The starting design was an antibody Fv, with a heavy chain (HC) and a light chain (LC), modelled against a BclA C-terminal domain-containing protein. All structures and changes in binding described here were predicted, not measured.

Target: MGMKTIGRFTYDNATVSAVAAGEAIPVPNITVSTGCISCDGKNITINKPGVYEILCNFTFTATATGPIETQMYRGGNPIPGAHAVDTATTIGNYTSQAFHAVVTVPCNAPQAIINVKANYDTSVRVANIIVIKVA

Starting design: VH: EVQLVESGGGLIQPGGSLRLSCAASGLSIRYNFISWVRQAPGKGLEWVSVIRHLAKDLYADSVKGRFTISRDNSKNTLYLQMNSLRAEDTAVYYCARFTLESASWGQGTLVTVSS VL: DIQMTQSPSSLSASVGDRVTITCQASQDITSSVNWYQQKPGKAPKLLIYDASRLATGVPSRFSGSGSGTDFTFTISSLQPEDIATYYCQQSYNSPRTFGQGTRLEIK

Here is the predicted structure of the unmutated complex.
């Protein structure tokens, strides 16, 4: 009977976390971590082959008007479709974004490093990233 | 369009004080992380200080205790108060704002610390 | 603070040459490195962000690579207008620190 492979990494604090544009959004609280999934506080490392579903949601403030984007990266490359864009009209108000990815970690390159970055400076109220091995 | 314009540079004697200004347009000083970066003549870029939204201001060790970063949100202007100036503080001082895909720099203002 | 060690400090090359500049971070910074060009009397200009991504309007002869601690910036075919000093900058943590710079000259 095998243990399920799942990781859940969060930031959830009324005291917001200041995050510079292009810095990975911090998820320092490890609420679930089994098997081959670890996190250094902002980068999630998957160390075993498989197919993984990655789910995330964020609540943060807009620091500029116009499109505010978060994007999931694998090893510094954007994962297609794993992003969200909100058009901000009021600086300082909360906005929320959620998106998903499926990532294949092949046997011949059995590691993936996952993080999420915003295009502008932001103040994070909630960050939540869940990684589930589905195959 | 983001514009940053530094002013307040000049010639000052060692031990003196000077306040630099960075007037911003096209972005809000209140919510953005804005840095002072300096460049001594013929030398490289050196980070000096950063003001951050809802987080502690940071300073390079070489200026800590002598320089103070601040802002006036109503004027959308960043300041660098430089006290106890030394010859090694001689540099062009830039204010800069970074996004993921871009960087905005002012033209720089020269500070010369000389007897 | 994260230290960025850049080499070489200066470089002479001919028009059409391939130019390579390296930068080493004092810790693993994943892909979080930017490259800037600075011409005399001007503010720095961003060329490459996130190790390998070309900034808007930057010619394709400029490129970057690397991850972890070791990063490389390349000009595939040097042009006369590429005379400048080049800097790496880490974007992994605040404060965003710079390498020492590489002054590039044409022979």
């Amino acid at each position: 009977m095998g243990m399920k492979t799942i990781g859940r990494f969060t930031y959830d604090n009324a005291t917001v976390s200041a995050v510079a544009a292009g810095e990975a959004i911090p998820v320092p609280n490890i609420t679930v971590s089994t098997g081959c999934i670890s996190c250094d506080g902002k980068n999630i490392t998957i160390n075993k082959p498989g197919v993984y579903e990655i789910l995330c949601n964020f609540t943060f403030t807009a620091t500029a008007t116009g499109p505010i984007e978060t994007q999931m990266y694998r090893g510094g490359n954007p994962i297609p479709g794993a992003h969200a864009v909100d058009t901000a009209t009021t600086i300082g108000n909360y906005t929320s974004q959620a998106f998903h990815a499926v990532v294949t970690v092949p046997c011949n390159a059995p590691q993936a490093i996952i993080n999420v970055k915003a295009n502008y400076d932001t103040s994070v109220r909630v960050a939540n990233i869940i990684v589930i091995k589905v195959a | 369009e983001v514009q940053l314009v530094e002013s307040g540079g000049g010639l000052i004697q060692p031990g003196g004080s000077l306040r630099l200004s960075c007037a911003a347009s096209g972005l809000s000083i209140r919510y953005n992380f804005i840095s002072w970066v300096r460049q001594a003549p013929g030398k490289g870029l050196e980070w000096v200080s950063v003001i951050r939204h809802l987080a502690k201001d940071l300073y390079a060790d070489s200026v800590k205790g002598r320089f103070t970063i601040s802002r006036d949100n109503s004027k959308n202007t960043l300041y660098l108060q430089m006290n106890s100036l030394r010859a090694e503080d001689t540099a062009v001082y830039y204010c800069a704002r970074f996004t993921l895909e871009s960087a905005s720099w002012g033209q720089g203002t020269l500070v010369t610390v000389s007897s | 603070d994260i230290q960025m060690t850049q080499s070489p400090s200066s470089l002479s090359a001919s028009v059409g040459d391939r130019v390579t500049i390296t930068c080493q971070a004092s810790q693993d910074i994943t892909s979080s490195v930017n490259w800037y060009q600075q011409k005399p009397g001007k503010a720095p200009k961003l060329l490459i962000y996130d190790a390998s991504r070309l900034a808007t309007g930057v010619p394709s002869r400029f490129s970057g690579s690397g991850s972890g601690t070791d990063f490389t910036f390349t000009i595939s075919s040097l042009q006369p207008e590429d005379i400048a000093t080049y800097y790496c900058q880490q974007s992994y943590n605040s404060p965003r620190t710079f390498g020492q710079g590489t002054r590039l000259e044409i022979k």

Residues are numbered sequentially along each chain, not by an antibody convention. In CDR-H1, HC Tyr31 rested on target Thr63, Ile91 and Gly92, while HC Phe33 covered target Ala18, Val19, Ala20 and Asp121. In CDR-H3, HC Thr99 and Leu100 met the target loop carrying Asn119 and Tyr120. The LC was more polar: its Asp50 formed a salt bridge with target Lys117, and CDR-L3 hydrogen-bonded to target Ala21, Lys42 and Asn43. Each mutant was built on and compared with the baseline, the best design so far.

Swapped into the baseline, HC Y31I/F98L sharply impaired predicted binding. Tyr31 had spread its ring over target Thr63, Ile91 and Gly92, whereas Phe98 in CDR-H3 had only grazed target Ala21 and Asp121. The mutant could not be placed reliably on the target, and with both rings removed together, neither loss could be singled out.

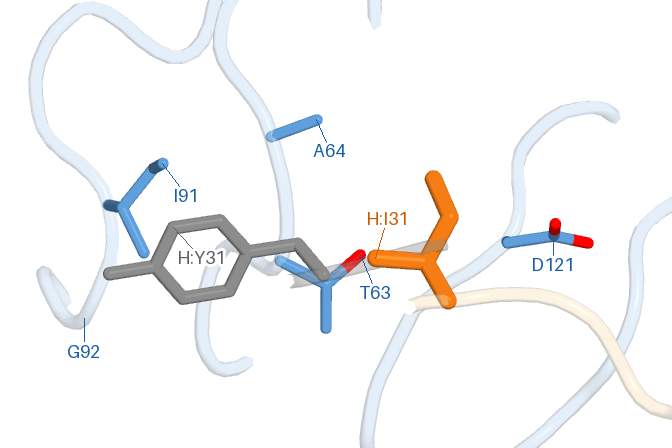
HC Y31I beside target Thr63, Ile91 and Gly92, with the old side chain gray, the new one orange and target residues blue. Dashes in these pictures mark polar contacts in a single prediction; some don't hold up in repeat predictions, and the text doesn't count them.

My read on LC T30N/R96K was a probable large loss in affinity. Thr30 in CDR-L1 had skimmed target Asn43, and Arg96 in CDR-L3 had hydrogen-bonded to the backbone of target Ala21. No dependable binding geometry emerged. Lysine keeps the charge but lacks arginine's reach and flat array of donors, which may have mattered, though T30N could also have contributed.

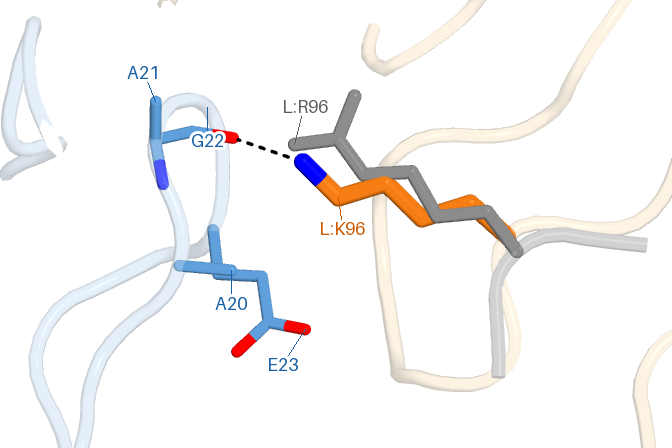
LC R96K beside target Ala20, Ala21, Gly22 and Glu23.

Between the baseline and HC R30E, the better predicted binder was the mutant. Neither arginine nor glutamate at this CDR-H1 position touched the target consistently, so contacts did not explain the gain. The charge reversal may have acted through longer-range electrostatics or loop shape. R30E entered the baseline.

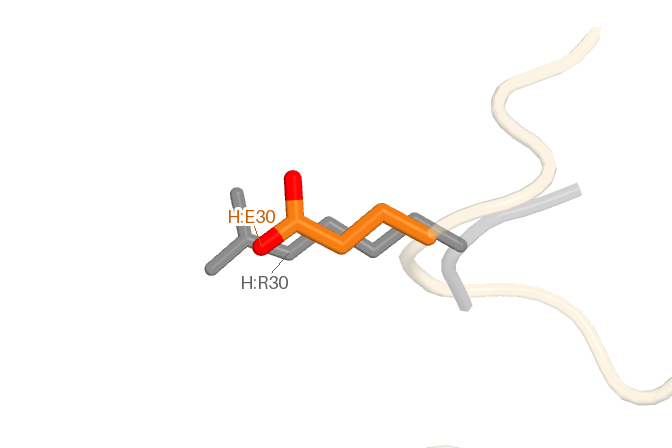
HC R30E, with no target residue close enough to be drawn.

The HC E101F mutant was a far weaker predicted binder than the baseline. Glu101 in CDR-H3 had made no lasting target contact, while the new ring lay against target Asn119 and Tyr120. Added contact did not guarantee improvement: the bulk, or the lost charge, may have unsettled the loop.

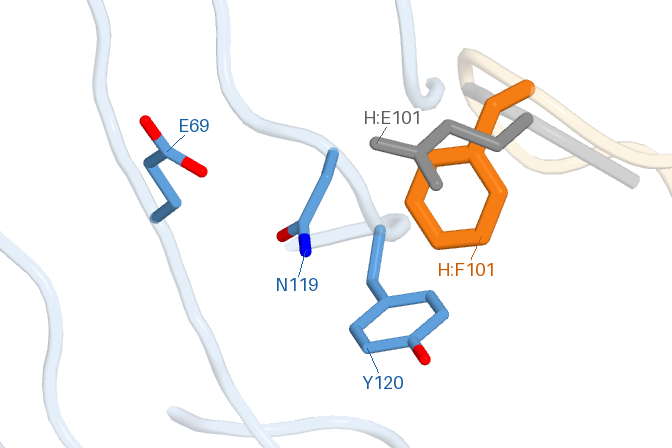
HC E101F near target Glu69, Asn119 and Tyr120.

In the computational screen, HC L54E/LC S31A was predicted to strengthen binding. Glu54 in CDR-H2 leaned on target Val16 as leucine had, presumably through the nonpolar stem of its side chain. In CDR-L1, Ala31 only brushed target Gly76, where serine had sat more snugly. Neither change clearly accounted for the gain, and both were carried forward.

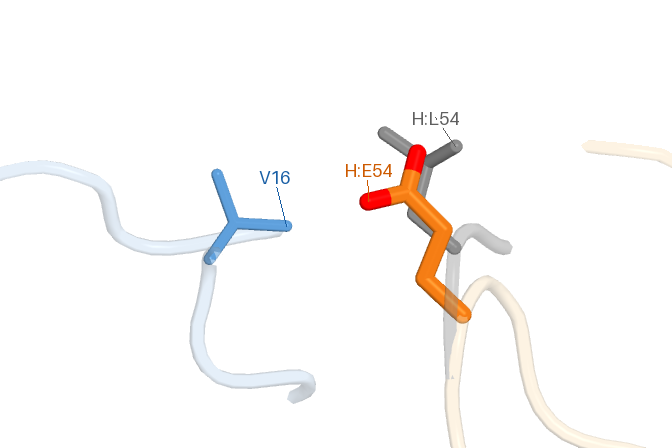
HC L54E beside target Val16.

With HC Y31M/LC S94Y, the modelled grip on the target was much worse. HC Met31 kept target Thr63 and Gly92 but lost Ile91. In CDR-L3, Tyr94 pressed on target Ala20 and made a backbone hydrogen bond with Glu23, both of which serine had scarcely reached, but LC Asn93 lost its bond to target Lys42. Either the missing HC ring or crowding in CDR-L3 could have been responsible.

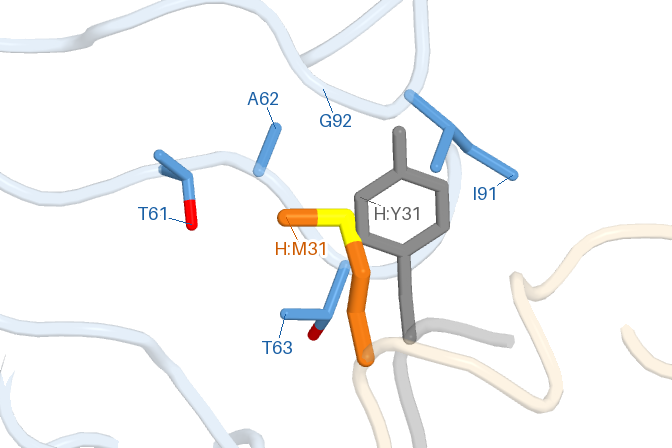
HC Y31M beside target Thr63, Ile91 and Gly92.

Introduced into the baseline, HC F98R greatly impaired predicted binding. Like phenylalanine, arginine only grazed target Ala21 and Asp121. Elsewhere, LC Tyr92 gained a hydrogen bond to target Asp40, but HC Asn32 lost its bond to the target Thr63 backbone, and HC Arg97 came off target Tyr120. These indirect effects suggested that Phe98 helped position the binding loops.

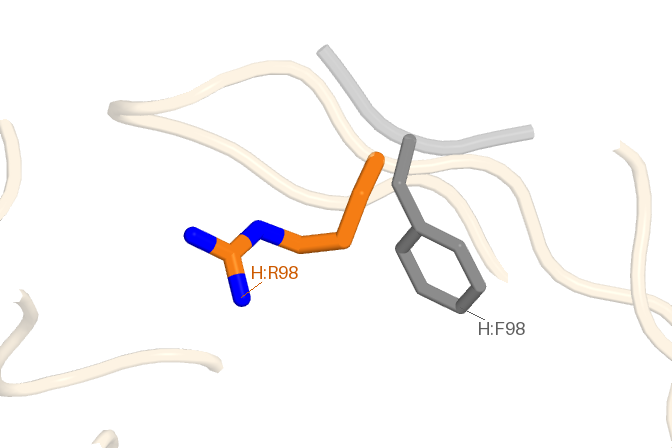
HC F98R, with no target residue near enough to be shown.

For HC F33W/F98Y, the likely result was a steep drop in affinity. Trp33 kept phenylalanine's contacts with target Ala18, Val19, Ala20 and Asp121, and Tyr98 stayed at the fringe of the interface. HC Arg97 again lost target Tyr120. One or both enlarged side chains may have displaced their neighbours.

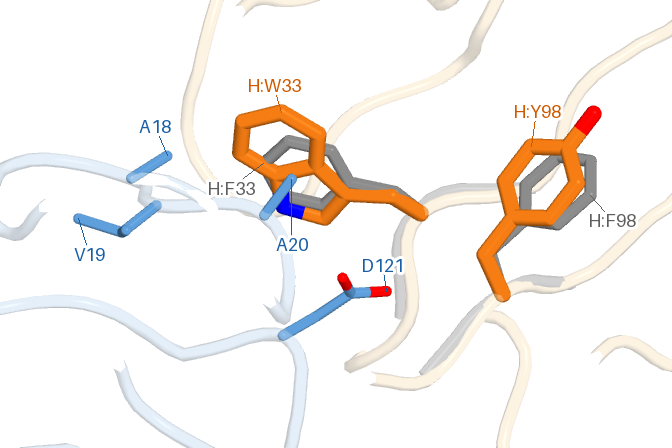
HC F33W/F98Y with target Ala18, Val19, Ala20 and Asp121.

Of the baseline and HC L100V, the baseline was by far the better predicted binder. Leu100 had nestled against target Gly22 and Asn119 and shared a backbone-to-backbone hydrogen bond with Asn119. The mutant had no trustworthy placement. Valine is shorter and branches next to the backbone, so it may have compromised both the fit and that bond.

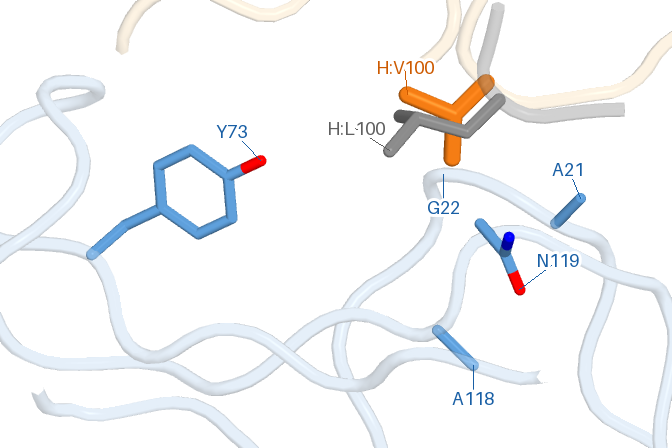
HC L100V near target Gly22, Tyr73 and Asn119.

The LC S91K/N93P mutant was predicted to bind much more weakly than the baseline. Ser91 had lain just within reach of target Gly22 and Glu23, and Asn93 had hydrogen-bonded to target Lys42. How the mutant sat remained uncertain. A long lysine could have crowded the interface, or proline could have distorted CDR-L3.

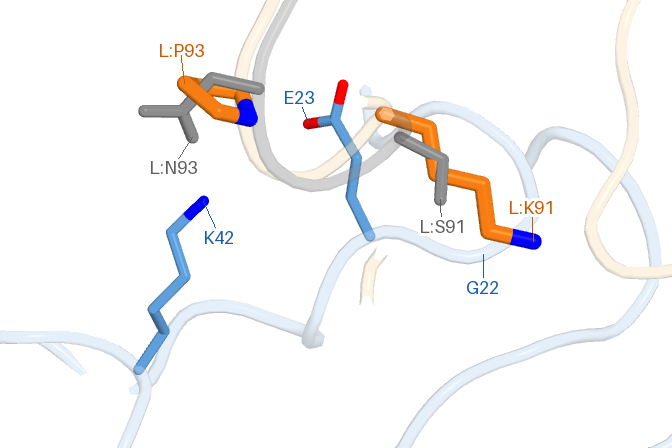
LC S91K/N93P laid onto the earlier design's pose, with target Gly22, Glu23 and Lys42.

The screen predicted that LC T30I/S94T would strengthen binding greatly. Where Thr30 had skimmed target Asn43, Ile30 settled against target Gly75, whose lack of a side chain leaves backbone open to a nonpolar partner. Thr94 turned serine's marginal contact with target Glu23 into a hydrogen bond, perhaps because its methyl group oriented the hydroxyl. Both joined the baseline, with their separate contributions unknown.

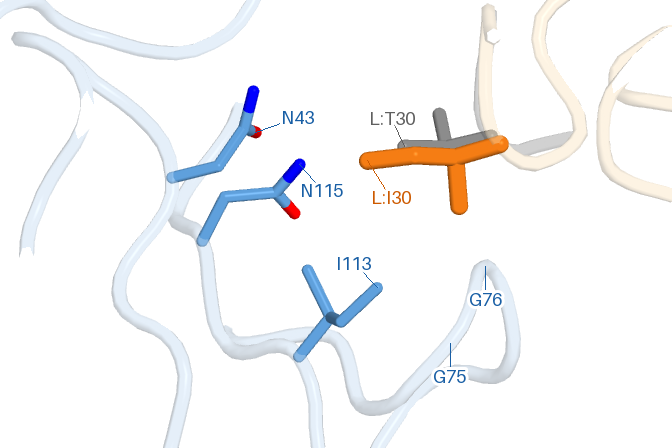
LC T30I near target Asn43, Gly75, Gly76, Ile113 and Asn115.

With HC F33W/LC I30T, the binder was expected to hold the target far less well. HC Trp33 again preserved the local contacts, but LC Thr30 left target Gly75 and only brushed Asn43, Ile113 and Asn115. HC Leu100 picked up contact with target Gly22, and LC Ser32 bonded to target Lys117. However, HC Arg97 and Thr99 came off target Tyr120, and LC Tyr92 no longer rested on target Lys42. Because tryptophan accompanied it, the reversion did not isolate the value of Ile30.

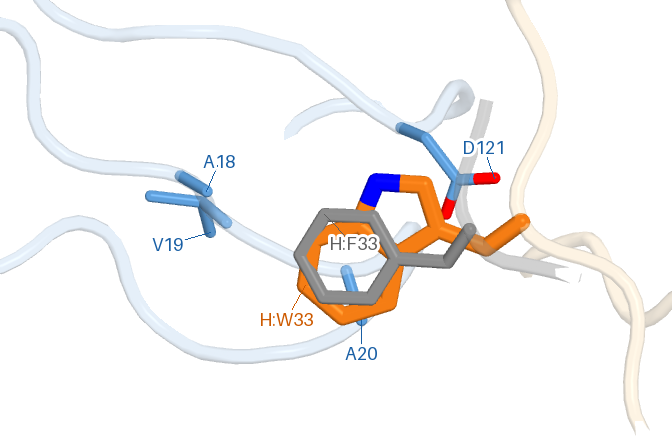
HC F33W beside target Ala18, Val19, Ala20 and Asp121.

Placed in the baseline, HC F33Y impaired predicted binding. Tyrosine retained the contacts with target Ala18, Val19, Ala20 and Asp121, and HC Leu100 gained target Gly22, so lost contacts were not the explanation. Together with the tryptophan mutants, this suggested that the largely nonpolar patch suited a ring without extra bulk or a polar group.

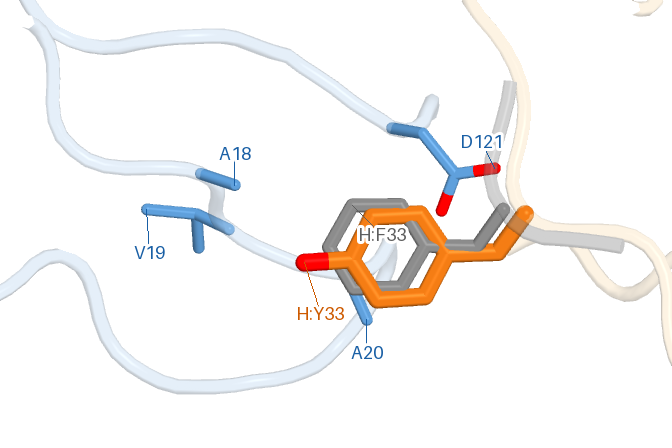
HC F33Y against target Ala18, Val19, Ala20 and Asp121.

My read on LC R53T was probably no real difference in affinity. Arg53 in CDR-L2 had lain against target Pro78, and the shorter threonine made no consistent contact, while LC Ser32 gained a hydrogen bond to target Lys117. The proline contact was apparently minor or compensated. The baseline kept arginine.

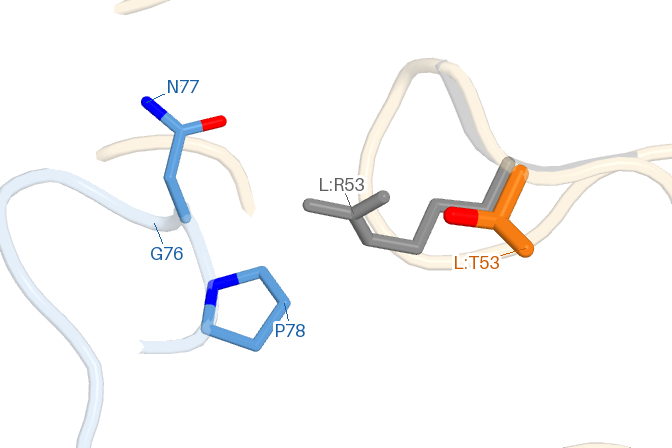
LC R53T near target Gly76, Asn77 and Pro78.

Between the baseline and LC N93D, neither was clearly the better predicted binder. Aspartate turned the hydrogen bond with target Lys42 into a salt bridge, but also put a negative charge close to target Glu23. Attraction and repulsion may have cancelled, or the position may have mattered little. Asn93 stayed.

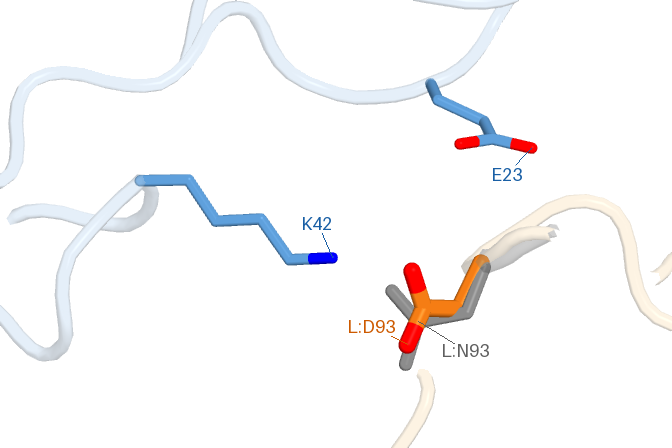
LC N93D with target Glu23 and Lys42.

The LC N93G mutant was much like the baseline in predicted binding. Glycine gave up the hydrogen bond to target Lys42 and made only glancing contact with it and Glu23. This suggested that the side chain contributed little, perhaps because water competes well for such bonds. The baseline was unchanged.

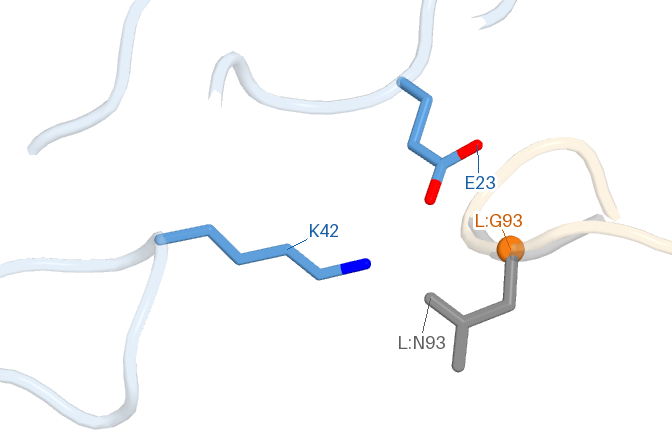
LC N93G with target Glu23 and Lys42.

In the screen, LC S32V was predicted to weaken binding severely. Ser32 in CDR-L1 had only just reached target Lys117, and valine touched it and target Gly22 lightly. Such faint contacts did not explain the loss, though a branched, nonpolar group may have been a poor neighbour for the charged lysine. Serine was retained.

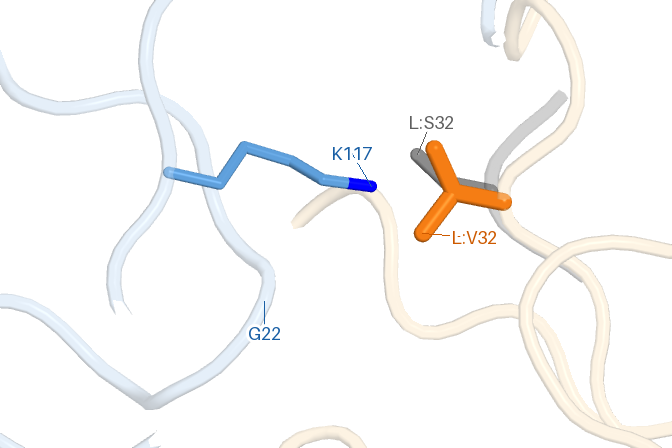
LC S32V beside target Gly22 and Lys117.

The best design overall carried HC R30E/L54E and LC T30I/S31A/S94T. It was predicted to bind far better than the start, and its interface was modelled with confidence.

Final design: VH: EVQLVESGGGLIQPGGSLRLSCAASGLSIEYNFISWVRQAPGKGLEWVSVIRHEAKDLYADSVKGRFTISRDNSKNTLYLQMNSLRAEDTAVYYCARFTLESASWGQGTLVTVSS VL: DIQMTQSPSSLSASVGDRVTITCQASQDIIASVNWYQQKPGKAPKLLIYDASRLATGVPSRFSGSGSGTDFTFTISSLQPEDIATYYCQQSYNTPRTFGQGTRLEIK

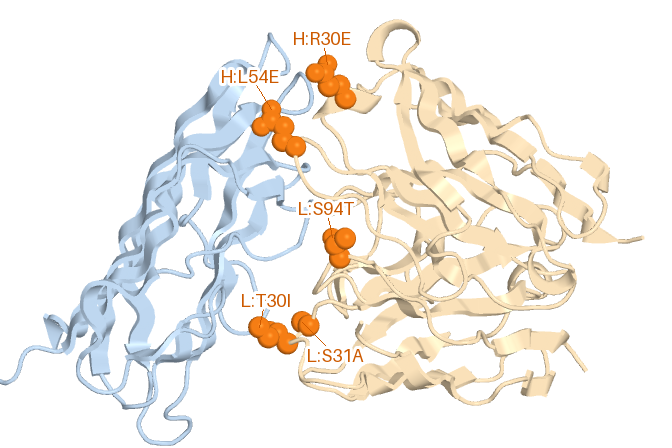
The whole final complex, with the target pale blue, the binder pale orange and side chains that differ from the start as orange spheres.

For this target, the predictions favored a nonpolar HC surface beside a more polar LC one. On the HC, that meant Phe33 over the target's Ala18–Ala20 stretch, Leu100 against target Asn119, and Phe98 in apparent support, with Arg97 and Thr99 on target Tyr120. Tyr31 covering target Ile91 also looked worth keeping, although it was only ever replaced alongside another mutation. Glutamate was favored at HC position 30 and, paired with LC Ala31, at HC position 54.

On the LC, the largest predicted gain came from pairing nonpolar Ile30 at target Gly75 with the small hydrogen-bonding Thr94 at target Glu23. The final interface also kept LC Asp50 on target Lys117, LC Tyr92 on target Lys42 and Asn43, and LC Arg96 on the target Ala21 backbone, though none was tested alone. LC positions 53 and 93 tolerated their single mutations. The predictions argued against enlarging HC Phe33, charging HC position 98, shortening HC Leu100, or placing phenylalanine at HC position 101 or valine at LC position 32.